Fitting a nanobody to ribosomal protein uL1

The surface this nanobody covers is a set of strands bordered by loops and portions of helix, with charged, polar and hydrophobic side chains intermingled. It belongs to our target, large ribosomal subunit protein uL1 from Streptococcus pneumoniae.

The target sequence: MAKKSKQLRAALEKIDSTKAYSVEEAVALAKETNFAKFDATVEVAYNLNIDVKKADQQIRGAMVLPNGTGKTSRVLVFARGAKAEEAKAAGADFVGEDDLVAKINDGWLDFDVVIATPDMMALVGRLGRVLGPRNLMPNPKTGTVTMDVAKAVEESKGGKITYRADRAGNVQAIIGKVSFEAEKLVENFKAFNETIQKAKPATAKGTYVTNLTITTTQGVGIKVDVNSL

The starting nanobody: QVQLVESGGALVQPGGSLRLSCAASGFTSSSSATRWYRQAPGKEREWVAYINGIDGITSYEDSVKGRFTISRDDARNTVYLQMNSLKPEDTAVYYCAKFLGARGGLAEYSWGQGTQVTVSS

Predicted complex (target, then binder):
């Protein structure tokens, strides 16, 4: 049986295990109990009471956090002609066609987001073995396969996150960094919560969110009262 | 219940390489963040590496930066820790952990049993 670290145990002593904290309290406590020597990622985890085997109860999507994630994304766009110029003007870090495919197949992965116009997907599909496992494959459902490349680039640089319910109905998302002011983390959390609540399937019965936690990279978890959001 | 099994630990010479695996079964998914920890004899368990389950953001403890790489294979429900340029100081039992959400306001992790890595000549 693995034991928790001394730092984690000390952080947990500050947390009342019988309490679900308000969003403001939970964010403040996550920042107070952080013991990482680096700017840790702040994450939230939802347990959703949904039947993931039913197509109408699957949850997957993307949104832009009002205060960003704290990471500057490097955006690669597969596009040609006028759409390539549109992507460059919007601030894409890499824009191309077969040239980028060759670089990626040769092991170059110095990008965080891949956007493609639909006409480029025959080319991009050849990268499925490289991009798929890394969750970098463009997808219409997340807005990364689109004719509006300028919008996609701007959103990706503005702190777009993706989310997906797993087989147990769990959804996790980044809401920022520990260095963010608490108010900015709370705003991000509330915005993400609104998105998750709006995604509730019409056919889902009972209590939708059965558990909600906030944590940091080194793993101090704090239960959050979903009604405080 | 989530069950985690670490594997790949071995005896290696200084400067050598190993790849550890953390295979998950049960009600976990690729969206769950995974963390590696290690515990050397007589020392406290320390965090080593982290990978986010959705966008793959990684972070590392300072002493392993540049030498260790965490990655994931969603199809196999497995997370890897590639360890290069191994040093005697890396000798430890290595554990993976996944965050399962809080019960009673605290995070609960599913832990594996660990895999022994020994770096010595």

Every structure and binding effect discussed here is a computational prediction, not a measurement. Each candidate is made from the parent, meaning the best design so far, and is compared with it. The starting nanobody has no reliable placement on the target. Its three recognition loops are called CDR1, CDR2 and CDR3.

If we mutate alanine 102 to valine in CDR3, is the candidate predicted to bind worse? Yes, worse. Neither version can be placed reliably, so there are no contacts to explain the result, and the starting design remains the parent.

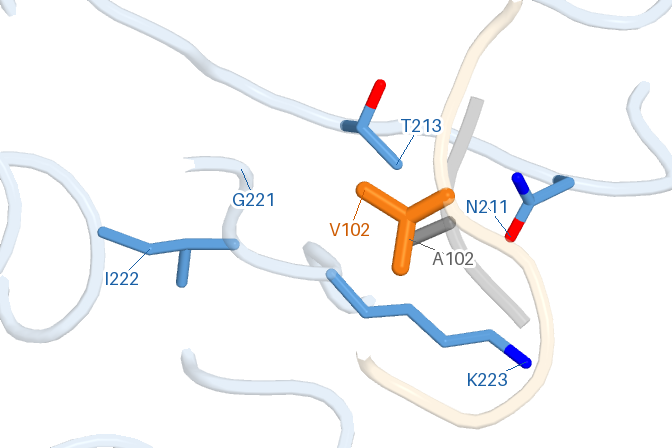
Alanine 102 to valine, with the old side chain in gray, the new one in orange, and target residues including Asn211, Thr213 and Gly221 in blue. Dashes in these pictures mark polar contacts in a single prediction; only those that persist from model to model count as bonds in the text.

True or false: serine 29 to leucine in CDR1, together with aspartate 55 to leucine in CDR2, favors predicted binding? True, by a wide margin, and this becomes the parent. The nanobody now has a defined position. Its Leu55 rests against target Thr69 and Ile174 and makes a backbone hydrogen bond to Lys71, while its Leu29 finds no lasting partner. Replacing a charge with a hydrocarbon plausibly suits that patch, although we cannot divide the credit between mutations made together.

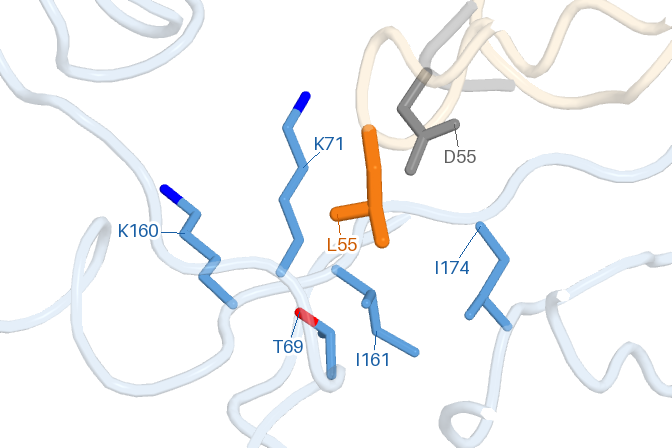
Aspartate 55 to leucine, with target Thr69, Lys71 and Ile174.

Can you say whether serine 31 to threonine, with alanine 102 to valine, makes the modelled binder attach better? No, it attaches far less well. In the parent, Ser31 lies against target Arg164, and Ala102 sits on target Thr213, with backbone hydrogen bonds to Asn211 and Thr213. The candidate has no dependable placement. Both new side chains branch close to the backbone and might crowd their sites, but either could be responsible.

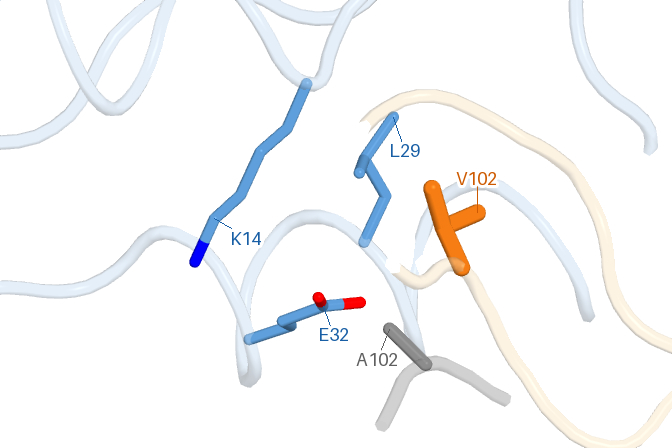
Alanine 102 to valine, with the parent laid onto the candidate's pose and target Lys14, Leu29 and Glu32 drawn.

Is a candidate with serine 31 to aspartate expected to bind worse than the parent? Yes, worse. Asp31 still lies against target Arg164, now forms a salt bridge with it, and hydrogen-bonds to Thr162. Contacts appear elsewhere too, including a hydrogen bond from binder Asn52 to target Glu43. These gains do not explain the outcome. Perhaps stripping water from the carboxylate costs more than its new partners repay.

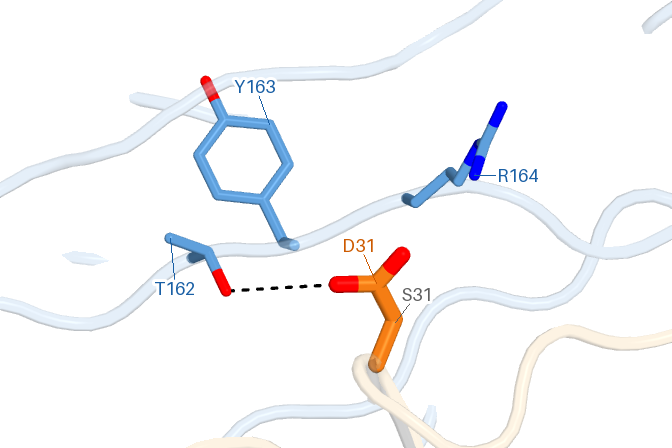
Serine 31 to aspartate, with target Thr162, Tyr163 and Arg164.

True or false: isoleucine 57 to phenylalanine in CDR2, plus leucine 106 to arginine in CDR3, favors computed binding? False; the pair strongly disfavors it. The parent's Ile57 leans on target Lys71, and its Leu106 has no consistent contact. With a rigid ring at one site and a positive charge at the other, the nanobody's position becomes uncertain, and we cannot tell which mutation matters.

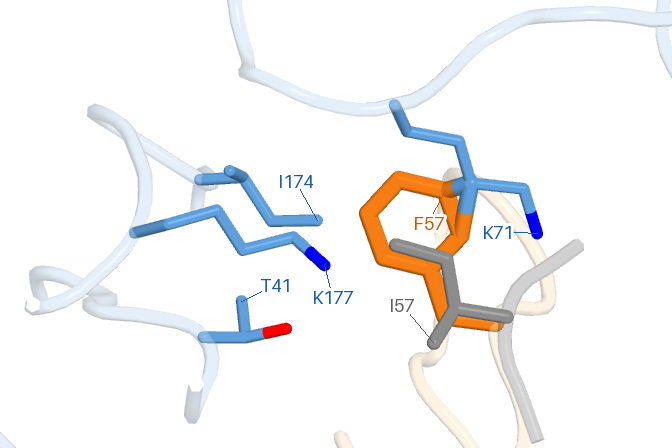
Isoleucine 57 to phenylalanine, with target Thr41, Lys71, Ile174 and Lys177.

Would you say the binder is predicted to attach better after phenylalanine 99 to leucine in CDR3? No, less well. Phe99 covers target Ala45, Thr213 and Thr215 and makes a backbone hydrogen bond to Gln172, whereas Leu99 only grazes Ala45 and Thr215. Some contacts form elsewhere, but others go, including the backbone bond between binder Gly26 and target Arg167. The likely lesson is that a floor of small side chains leaves room for a broad ring, which leucine cannot fill.

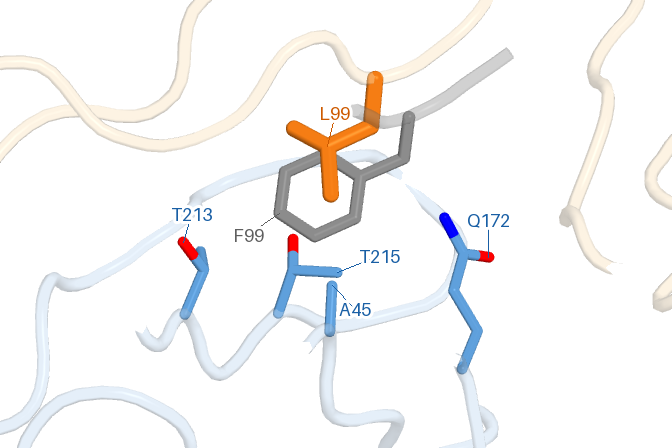
Phenylalanine 99 to leucine, with target Ala45, Gln172, Thr213 and Thr215.

Is arginine 35 to tyrosine, in CDR1, going to weaken predicted binding? Yes, greatly. Arg35 forms a salt bridge with target Glu43 and hydrogen-bonds to the backbone of Thr216 and Thr217. Tyrosine has neither the positive charge nor the spread of hydrogen-bond donors for that job, which may be why the candidate finds no convincing position.

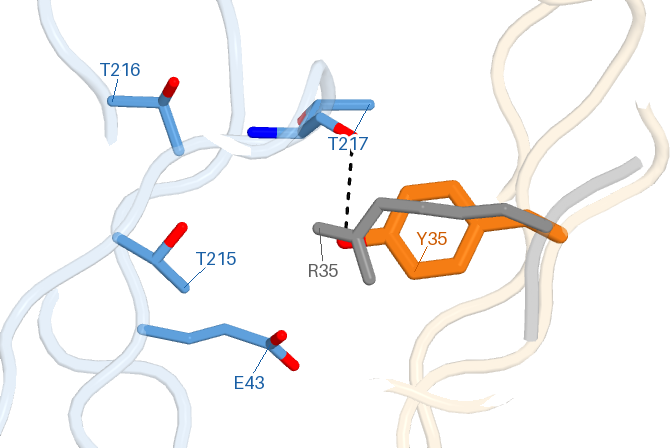
Arginine 35 to tyrosine, with target Glu43, Thr216 and Thr217.

True or false: glycine 56 to glutamine in CDR2, with glycine 105 to tyrosine in CDR3, helps modelled binding? False; it is much worse. The parent's Gly56 just brushes target Lys71, as its Gly105 does target Ser17, and the candidate cannot be placed with confidence. Glycine permits turns and close approaches that other residues resist, so one or both positions may matter more for loop shape than for contact.

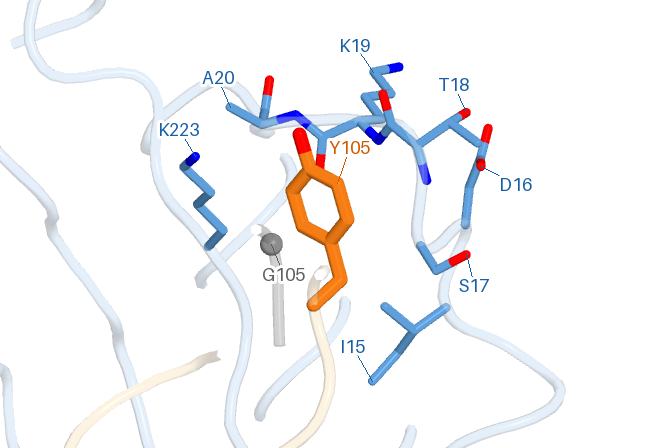
Glycine 105 to tyrosine, with target Ile15, Ser17 and Lys223.

Can you tell whether serine 59 to leucine, in CDR2, improves the predicted attachment? No, it makes it far poorer. Ser59 sits against target Phe38, and leucine might seem a natural partner for an aromatic ring. Yet the candidate has no settled position. The space may simply be too tight for the larger side chain.

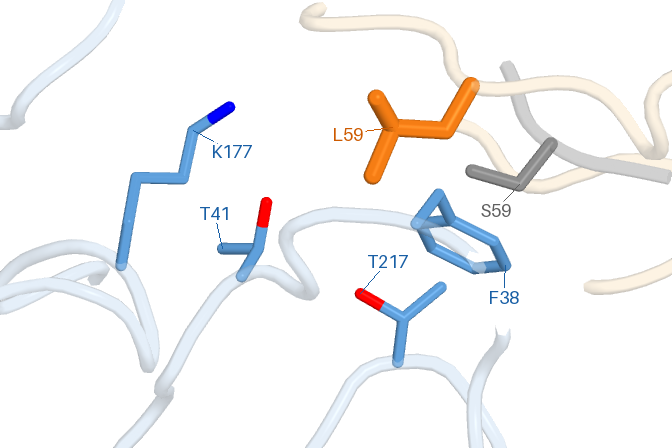
Serine 59 to leucine, with target Phe38, Thr41 and Thr217.

With threonine 28 to glutamine in CDR1, is the candidate predicted to bind worse? No, better, and it becomes the parent. Thr28 scarcely reaches target Arg164, while Gln28 lies against it. A longer, flexible polar side chain appears to close the gap while remaining comfortable beside a charged residue.

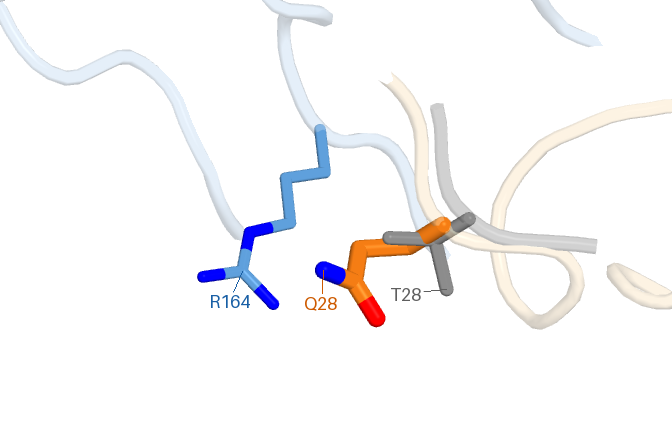
Threonine 28 to glutamine, with target Arg164.

True or false: arginine 35 to tyrosine, combined with tyrosine 50 to serine in CDR2, favors predicted binding? False; it disfavors it heavily. In the parent both residues engage target Glu43, Arg35 through a salt bridge and Tyr50 through a hydrogen bond and packing, and both also contact Thr217. The candidate has no trustworthy placement. Shrinking residue 50 does not rescue Tyr35, though its own cost remains unknown.

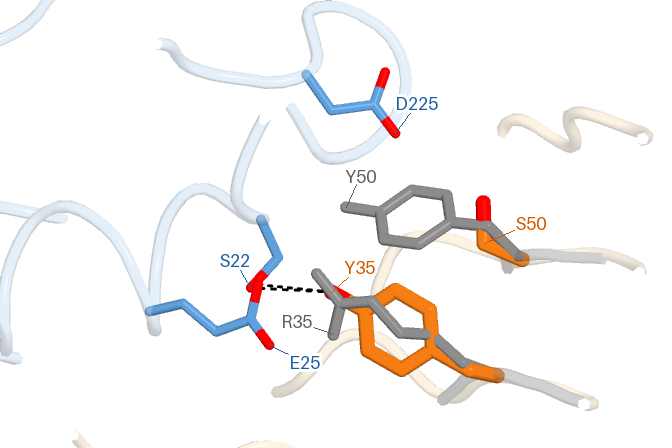
Arginine 35 to tyrosine and tyrosine 50 to serine, with the parent laid onto the candidate's pose and target Ser22, Glu25 and Asp225 drawn.

Could you say whether the modelled binder attaches better after glutamine 28 to threonine and leucine 106 to arginine? No, far less well, and its position is again unclear. This parent has Gln28 against target Arg164 and Leu106 against target Leu12. One mutation undoes an earlier gain, and the other puts a charge at a hydrophobic contact. Arg106 is suspect in both candidates that carry it, but neither tests it alone.

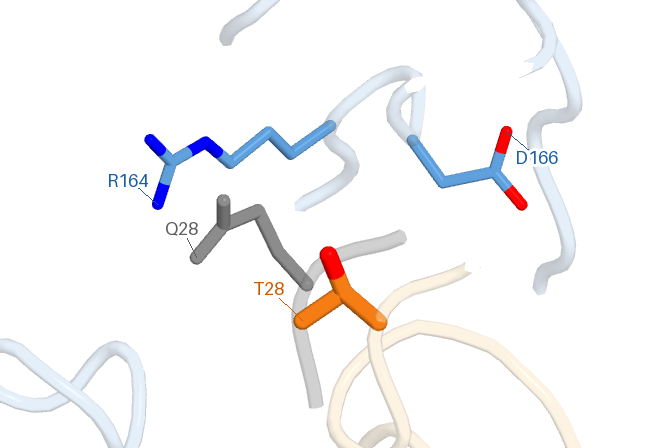
Glutamine 28 to threonine, with target Arg164 and Asp166.

Is isoleucine 57 to arginine expected to make binding worse? Yes, much worse. Ile57 rests on target Lys71, whose hydrocarbon stem ends in a positive charge. Arginine would bring a like charge alongside, so repulsion is a reasonable guess, though the candidate gives no reliable pose in which to check it. The earlier candidate with uncharged Phe57 also fares badly, so shape could matter too.

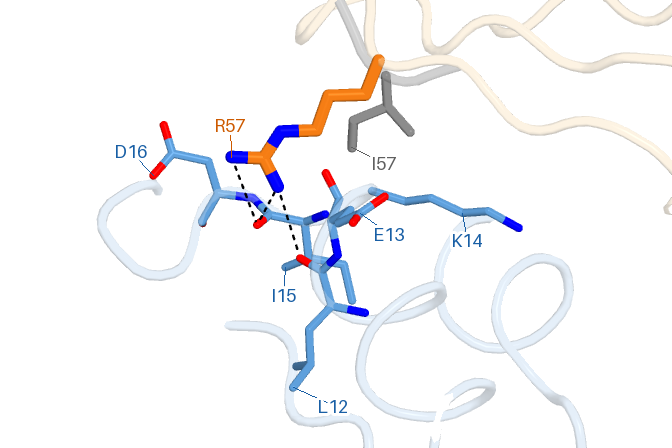
Isoleucine 57 to arginine, with the parent laid onto the candidate's pose and target Leu12 through Asp16 drawn.

True or false: glutamine 28 to threonine, paired with alanine 102 to valine, strengthens computed binding? False; it weakens it sharply. The parent's Gln28 meets target Arg164, and its Ala102 nestles against target Thr213 and Gly221, with backbone hydrogen bonds to Asn211 and Thr213. No clear pose emerges for the candidate. Lost reach in CDR1 and added bulk in CDR3 may both contribute.

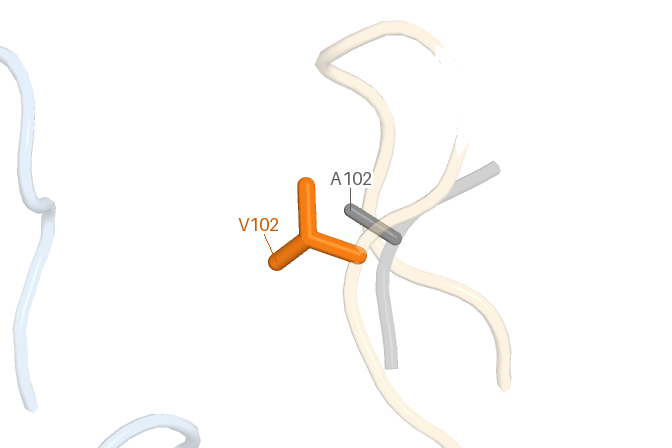
Alanine 102 to valine, with the parent laid onto the candidate's pose and no target residue near enough to draw.

Would you say phenylalanine 27 to tyrosine in CDR1, with glycine 101 to histidine in CDR3, improves the predicted attachment? Yes, it does, and both mutations pass into the parent. Tyr27 lies against target Asp166, as Phe27 does. Gly101 skims target Ala45 and Thr213, while His101 skims Asn47, Asn211 and Thr213. Elsewhere, binder Ser32 gains a hydrogen bond to target Gln172. The loops may be settling more favorably, but these modest contact changes single out neither mutation.

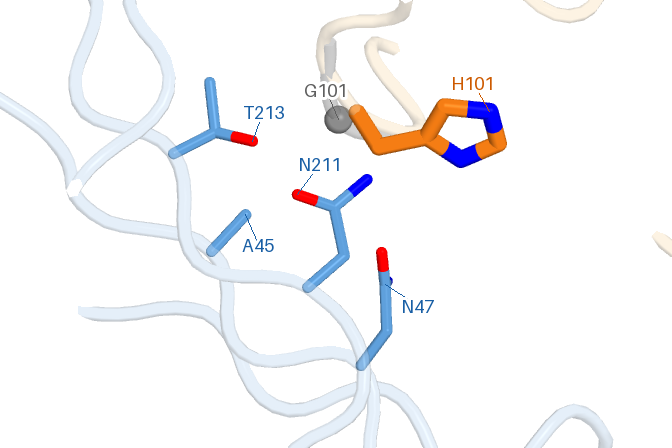
Glycine 101 to histidine, with target Ala45, Asn47, Asn211 and Thr213.

Is leucine 55 to phenylalanine going to worsen modelled binding? Yes, by a lot. Phe55 keeps the contact with target Thr69 and the backbone bond to Lys71, but now leans on Lys71 and leaves Ile174. Despite some new packing elsewhere, binder Ile54 loses target Ala173, and the hydrogen bonds from binder Ser32 to target Gln172 and from binder Arg35 to target Thr216 disappear. The patch seems to need the shape of leucine as well as its hydrophobicity.

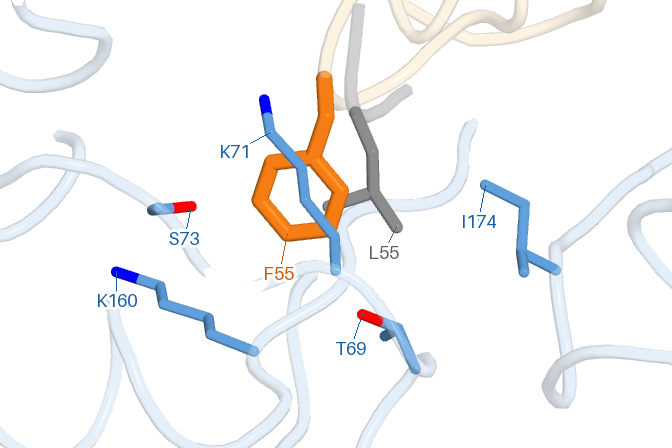
Leucine 55 to phenylalanine, with target Thr69, Lys71 and Ile174.

True or false: glycine 104 to threonine, in CDR3, favors predicted binding? False; it strongly disfavors it. Gly104 makes only glancing contact with target Ser17, yet the candidate cannot be positioned reliably. So faint a contact explains little, and the loop may instead need a bend that branched threonine adopts poorly.

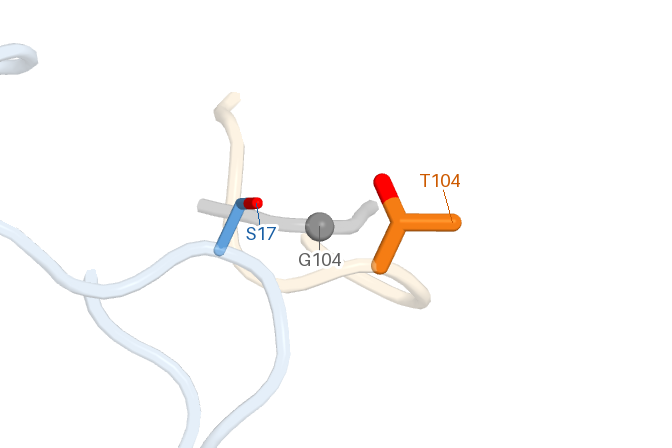
Glycine 104 to threonine, with target Ser17.

Can you say whether alanine 102 to valine, alone on this parent, is predicted to make the binder attach better? No, far less well. Val102 keeps alanine's contacts with target Thr213 and Gly221, and adds packing with Ile222 and a backbone hydrogen bond to Asn211. Further away, some contacts form, but binder Ile54 leaves target Ile174 and binder Leu106 leaves target Leu12. The extra bulk may shift the nanobody at the expense of its wider fit, which agrees with the poor showing of every Val102 candidate.

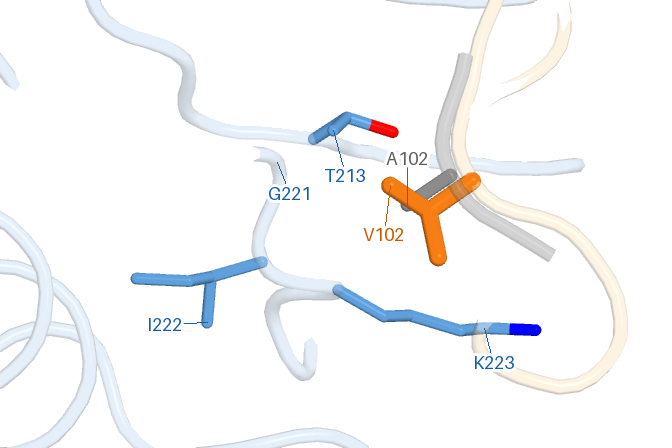
Alanine 102 to valine, with target Thr213, Gly221, Ile222 and Lys223.

The best design overall therefore carries phenylalanine 27 to tyrosine, threonine 28 to glutamine, serine 29 to leucine, aspartate 55 to leucine and glycine 101 to histidine. It has a confidently modelled interface and is predicted to bind far better than the start.

Its sequence: QVQLVESGGALVQPGGSLRLSCAASGYQLSSSATRWYRQAPGKEREWVAYINGILGITSYEDSVKGRFTISRDDARNTVYLQMNSLKPEDTAVYYCAKFLHARGGLAEYSWGQGTQVTVSS

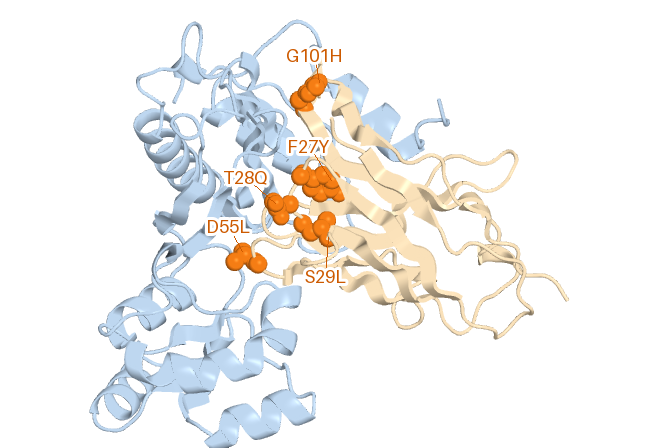
The whole final complex, with the target in pale blue, the binder in pale orange, and side chains that differ from the start as orange spheres.

What, then, does this target want from a binder? On the strands, the predictions favor an aromatic ring at binder position 99 over target Ala45, Thr213 and Thr215, and a small alanine at 102 beside target Thr213 and Gly221. They favor a positive arginine at 35 facing target Glu43, a partner it shares with binder Tyr50. Leucine at 55 suits target Thr69 and Ile174, and glutamine at 28 has the reach for target Arg164. Binder Tyr27 and His101 are supported as a pair. Binder Trp47 and Ile54 also supply packing, though no mutation tests them.

In the binder, the predictions argue for keeping serine at 31 and 59, isoleucine at 57 and glycine at 104 and, less certainly, Gly56, Gly105 and Leu106. They warn against extra bulk at 55, 59 or 102, and against arginine next to target Lys71. They also favor judging the whole interface, since a mutation can gain local contacts and still lower predicted binding.